The target was a SET domain-containing protein-lysine N-methyltransferase, or possibly one domain of that enzyme. The binding site consisted mostly of loops, with small contributions from strands and a helix.

Target sequence: MYRIEDQVYAKETGHYGKSLFAKKSFKKDELVFVAFGPIVNQATKYTIPIDYQLKIDPTRPEGNLCKYICHSCEPNLGIRERTLFVAFKDIEKDEEVTVDYAMLGYEYGNELSGEERICHCGRESCRGKLGCYKELLQNLREKYRGYISDYLLKI

The starting design, a 67-residue minibinder, met this site chiefly through its first two strands and first helix.

Starting sequence: QITVPVPIVDKDGTRGYLRFLVKDRKTAVAAYNLKAEFMEEGPEGLSREELEEYFREKAKERGIEII

In silico complex, binder last:
Amino acid sequence: MYRIEDQVYAKETGHYGKSLFAKKSFKKDELVFVAFGPIVNQATKYTIPIDYQLKIDPTRPEGNLCKYICHSCEPNLGIRERTLFVAFKDIEKDEEVTVDYAMLGYEYGNELSGEERICHCGRESCRGKLGCYKELLQNLREKYRGYISDYLLKI
Amino acid sequence: QITVPVPIVDKDGTRGYLRFLVKDRKTAVAAYNLKAEFMEEGPEGLSREELEEYFREKAKERGIEII
């Protein structure tokens, strides 16, 4: 049986709670984990979009590690087929695994306050806020080619 | 059309995923919910082909039309 906890583990980071870390090394394009959970229509700060109207609720079942996936402006994960989180570049064991939220979601509604949308990833190319596809500049869309959730490409 | 990838481990321990298509959002809700149940309590010791058949049979039981 497939188990997310064979691939990643959660660790407390001190300012956004827990984040996900690699349990082993992964080569570029290797599958790292697959998002799962009940489907909901209402976005929350934890939901993982799979369509404009559908989100995965990763807070269920209890112990579902998917809820801990964090944003980075310099991610090491990308998206394929809406729910596959694949290595965007080589990942070492115990490295934090992150995605650019612009690869997953079109825009934020009321589920996040303006303060909650501020990005604290600390990366040199940080854009200052959590990513969304609506605001993703063309150079990053090209950089992320092949790693953006496919429903976003049907605009 | 909406893809529903379902991760598996076959009888040989090989990791992969099954790939299903459904026609609309209503069907996708049901299929993604079945995927979540399958990932929690799916069968052990089946080949890739047997796992695909198992998922398709469960989908049929729930009226989920897979393309």

All structures and binding outcomes described here came from computation, not from experiment. Each variant was built on the baseline, the best design up to that point, and compared with it. Target residues are labelled as such; all others belong to the binder.

## Variant 1: D10S, R15A and E44F

Predicted affinity was lower with D10S, R15A and E44F, and the binder could not be placed reliably. In the baseline, D10 made no persistent contact and R15 only grazed target D6, Q7 and K24. The loop residue E44, which lay against target M1 and hydrogen-bonded to its backbone, had the most to lose.

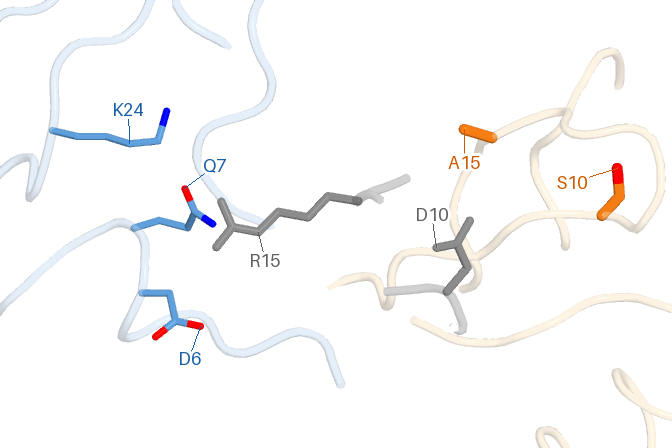
R15A and D10S overlaid on the baseline pose near target D6, Q7 and K24, with old side chains gray, new ones orange and target residues blue. These views use one predicted model apiece and draw its polar contacts as dashes; the text counts only contacts that most of the models share.

## Variant 2: R15A

R15A alone left predicted affinity essentially unchanged. Alanine gave up the arginine's marginal contacts on strand 2, and elsewhere R25 lost its hydrogen bond to target Q53. Neither interaction seemed essential, and the baseline was retained.

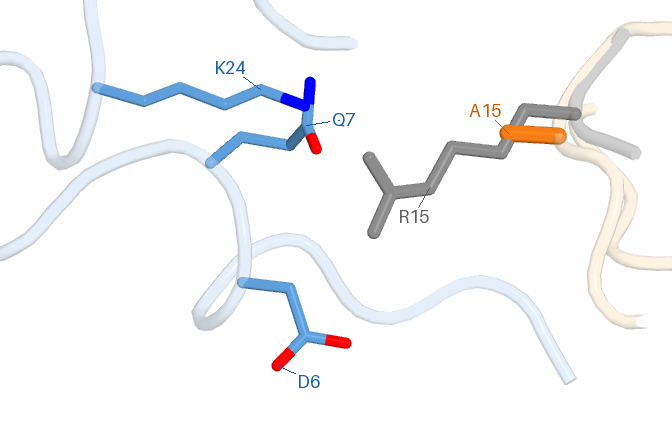
R15A beside target D6, Q7 and K24.

## Variant 3: D10S, T14S and G42D

The variant combining D10S, T14S and G42D was expected to be a weaker binder, and its pose was uncertain. D10 and T14 had made no lasting contact, and G42 had only brushed target M1, so the contacts did not explain the decline. Replacing glycine may have strained its loop.

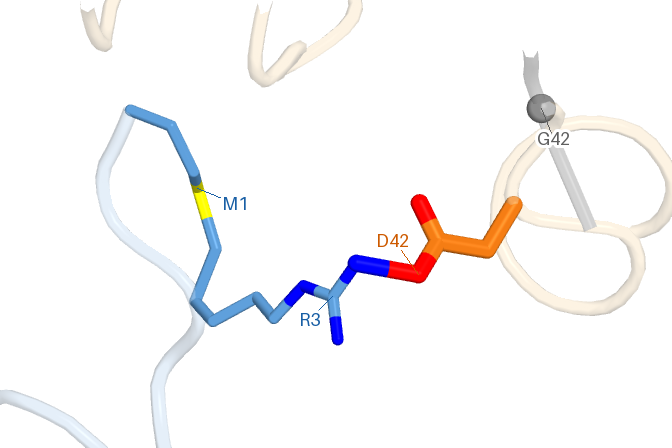
G42D near target M1 and R3.

## Variant 4: R19G, Y32R and E40Q

Together, R19G, Y32R and E40Q were predicted to destabilize the complex severely, leaving no dependable model. R19 had formed a salt bridge with target E81, Y32 had nestled against target I39, I50 and T83, and E40 had rested on target P61. Removing the ion pair and putting a charge on a largely nonpolar patch were both plausible causes.

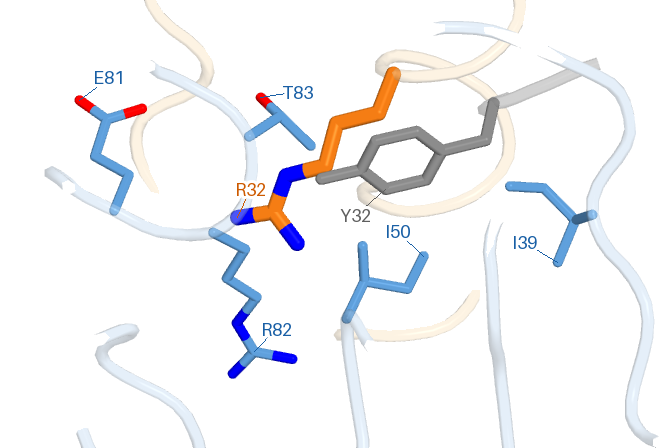
Y32R among target I39, I50, E81, R82 and T83.

## Variant 5: R15T, R19K and M39F

R15T, R19K and M39F were expected to reduce affinity sharply, and no convincing pose emerged. R15 had been peripheral, while lysine preserved the charge with which R19 had paired with target E81, though not its geometry. M39 had fitted against target Y2 and F36, where a rigid ring may have been harder to accommodate than flexible methionine.

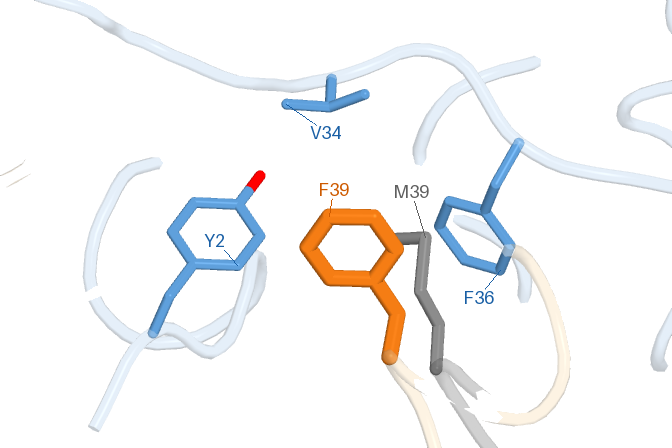
M39F beside target Y2, V34 and F36.

## Variant 6: I8S, R15P and M39T

With I8S, R15P and M39T, predicted affinity was much lower and the binding mode unresolved. I8 and R15 had scarcely reached the target, but proline could have disrupted strand 2 by removing a backbone hydrogen-bond donor. Threonine was also probably too short to reproduce the contact of M39 with target Y2 and F36.

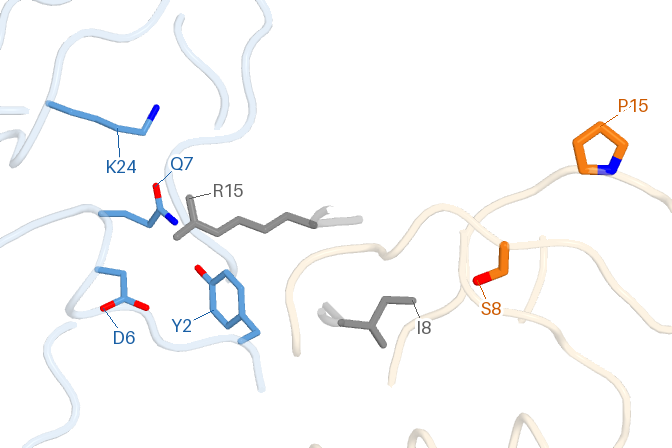
R15P and I8S overlaid on the baseline pose near target Y2, D6, Q7 and K24.

## Variant 7: V9N

The single substitution V9N was predicted to destabilize the complex, whose arrangement became uncertain. On strand 1, valine had covered target M1 and Y2. Asparagine, more polar and less suited to strands, may have fitted there less well in this background.

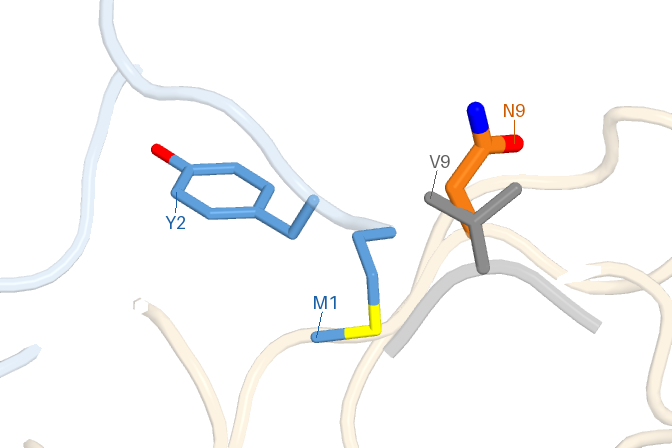
V9N next to target M1 and Y2.

## Variant 8: I8V, R25M and A28N

I8V, R25M and A28N gave what was expected to be a far weaker binder, without a trustworthy pose. I8 and A28 had only skimmed target Y2 and L54, respectively. R25, on helix 1, had lain along target D51, Q53 and L54, forming a salt bridge with the first and a hydrogen bond with the second. Methionine could not supply that charge pairing, making R25M the likeliest cause, although it was not tested alone.

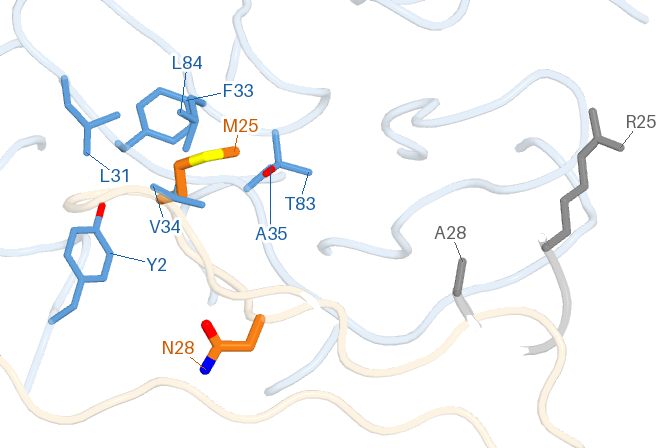
R25M and A28N overlaid on the baseline pose, with target Y2, L31, F33, V34, A35, T83 and L84 drawn.

## Variant 9: E44F

On its own, E44F was expected to reduce affinity greatly, and the complex could not be modelled with confidence. Phenylalanine had no side-chain group to replace the hydrogen bond from E44 to the backbone of target M1. This substitution may therefore have accounted for variant 1, although the predicted loss there was smaller.

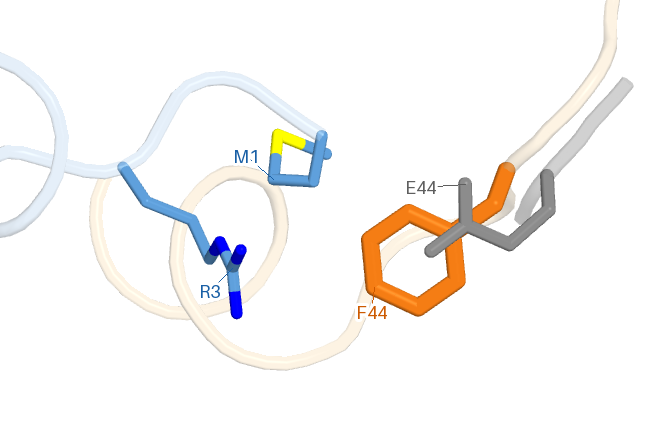
E44F near target M1 and R3.

## Variant 10: V29K

Predicted affinity was much higher with V29K, which became the new baseline. Like valine, lysine lay against target I39 and L54, but it also reached target N41 with a hydrogen bond. That bond did not persist in later models, so the gain may have owed more to a longer, flexible side chain that suited helix 1 better than β-branched valine.

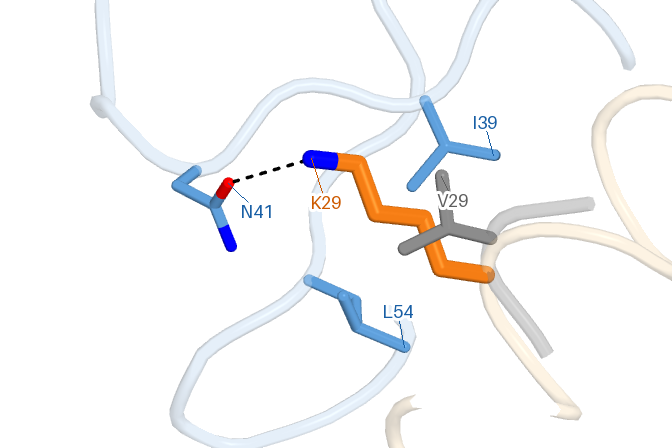
V29K with target I39, N41 and L54.

## Variant 11: P5H, R15A and R48N

Adding P5H, R15A and R48N was expected to enhance affinity, and all three were carried forward. Proline had touched only target L84, whereas histidine also met target E81. A15 settled against target Y2, replacing a salt bridge that R15 had made with target D6 in the previous baseline. Position 48, on helix 2, stayed clear of the interface.

Elsewhere, T3 gained a hydrogen bond to target E81 as Y17 lost one, R19 drew back from that residue while keeping its salt bridge, and K35 bonded to the backbone of target A35. Since R15A had been neutral earlier, P5H was a plausible contributor, but it was never isolated.

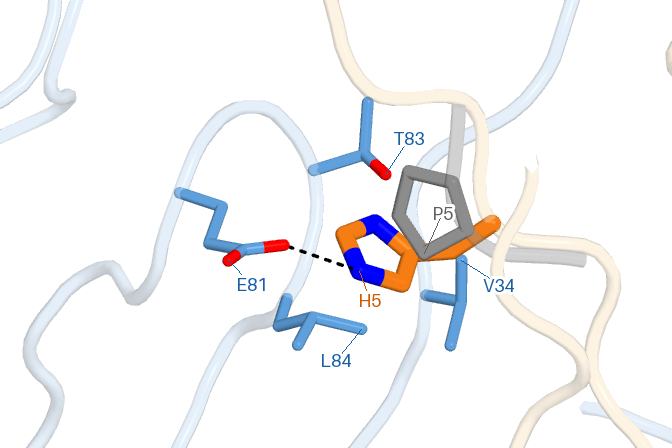
P5H among target V34, E81, T83 and L84.

## Variant 12: A15V

A15V was expected to bind about as well as the baseline and was not adopted. Valine kept the contact with target Y2 and added target L31, but K35 and A36 slipped away from target F36 and P38, respectively, perhaps offsetting the extra nonpolar contact.

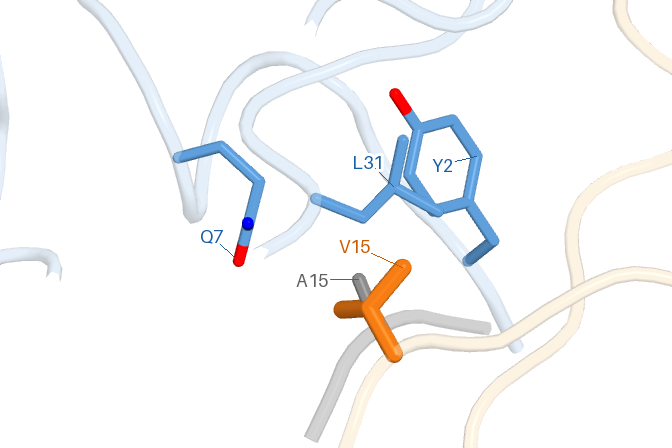
A15V beside target Y2, Q7 and L31.

## Variant 13: I2W, R25S and Y32W

I2W, R25S and Y32W were predicted to destabilize the complex markedly. W2 added target D51 to the existing contact with target R82, while W32 kept target I39 and I50 but exchanged target I56 and T83 for L54 and R82. Serine abandoned the bonds from R25 to target D51 and Q53, and K35 lost its hydrogen bond to target T83. The larger rings evidently did not compensate and may themselves have disturbed the fit.

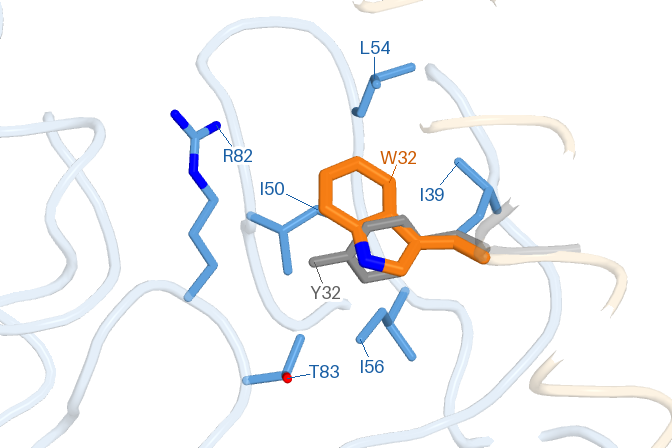
Y32W among target I39, I50, L54, I56, R82 and T83.

## Variant 14: P7A, V9D and K29L

P7A, V9D and K29L made little difference to predicted affinity, so the baseline stood. A7 still touched target Y2 and V34, and L29 still covered target I39 and L54. D9 stayed against target M1 and Y2 and hydrogen-bonded to the M1 backbone, showing that a polar residue could be tolerated here in this combination. Elsewhere, M39 gained contact with target V34, while T3 lost its bond to target E81 and A36 left target P38.

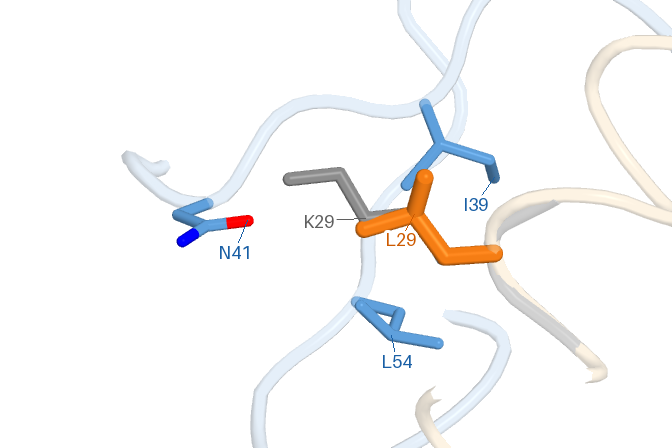
K29L with target I39, N41 and L54.

## Variant 15: K29Q

The predicted stability of the complex was about the same with K29Q, and lysine was kept. Glutamine made the same contacts with target I39 and L54, suggesting that a positive charge was unnecessary at this position.

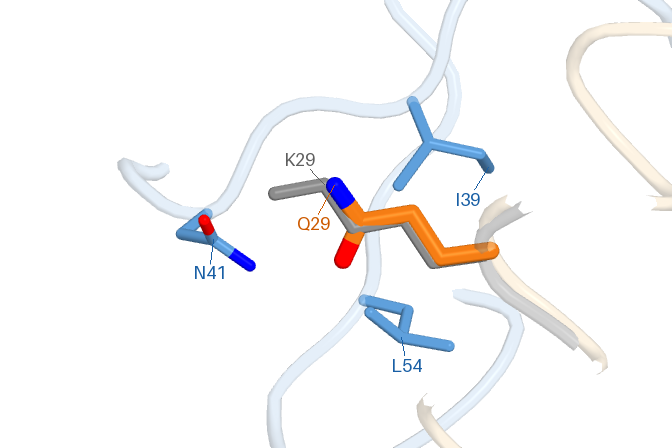
K29Q beside target I39, N41 and L54.

## Variant 16: P7K, Y17E and E40D

Predicted affinity was far lower for P7K, Y17E and E40D, with no credible placement of the binder. P7 had rested on target Y2 and V34, and Y17 on target L84, so two charges were introduced at largely nonpolar contacts. E17 may also have been repelled by target E81, and the shorter D40 may have fallen short of target P61.

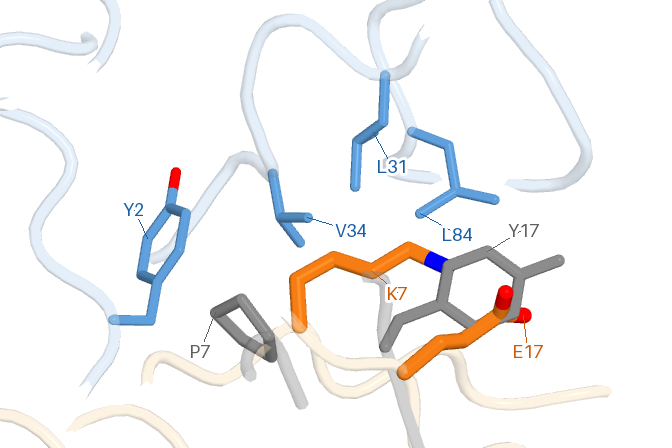
P7K and Y17E overlaid on the baseline pose near target Y2, L31, V34 and L84.

## Variant 17: K29F

K29F was expected to yield a much weaker binder, and its position on the target was indeterminate. Lysine, glutamine and leucine had all fitted against target I39 and L54, so the rigid bulk of the ring was a likelier problem than hydrophobicity or loss of charge.

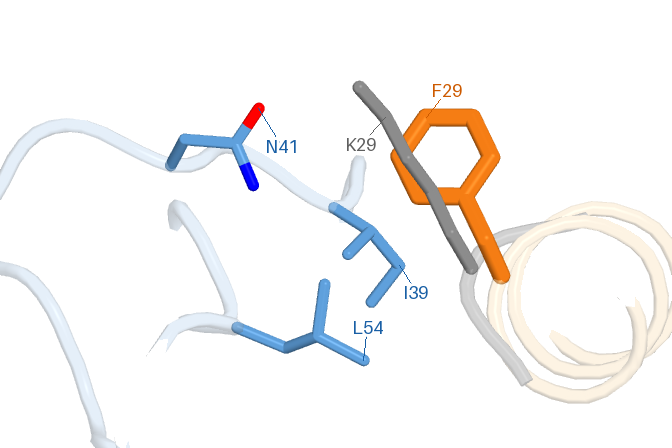
K29F near target I39, N41 and L54.

## The resulting design and its interface

The best design was variant 11, carrying P5H, R15A, V29K and R48N. Its interface was modelled confidently, and its predicted affinity was much higher than that of the starting design.

Final sequence: QITVHVPIVDKDGTAGYLRFLVKDRKTAKAAYNLKAEFMEEGPEGLSNEELEEYFREKAKERGIEII

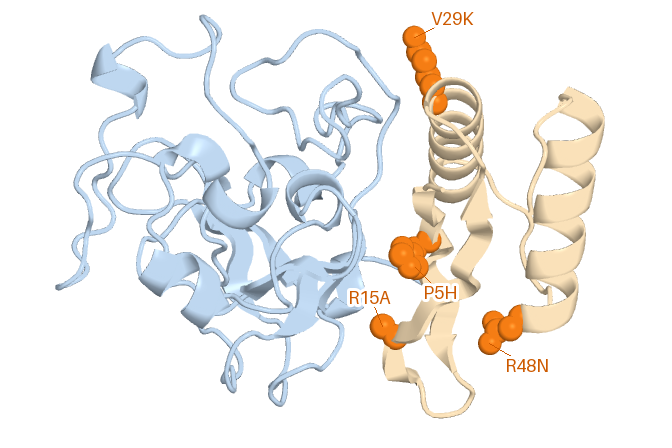
The final complex, with the target pale blue, the binder pale orange and side chains that differ from the start shown as orange spheres.

The predictions favored a binder whose first helix lay across the target's loops. The clearest preference was at position 29, where target I39 and L54 suited lysine, glutamine or leucine over valine or phenylalanine. Tests of combined substitutions supported, less directly, arginine at 25 for target D51, tyrosine at 32 for target I39 and I50, and methionine at 39 for target Y2 and F36.

On the strands, the favored arrangement placed compact side chains at 7, 9 and 15 around target Y2, tyrosine at 17 against target L84, and T3, H5 and R19 around target E81. Glutamate at 44 was preferred to phenylalanine beside target M1. The predictions argued against aromatic rings at 29 or 44 and asparagine at 9 and, more tentatively, against removing the arginines at 19 and 25 or placing charges at 7, 17 and 32.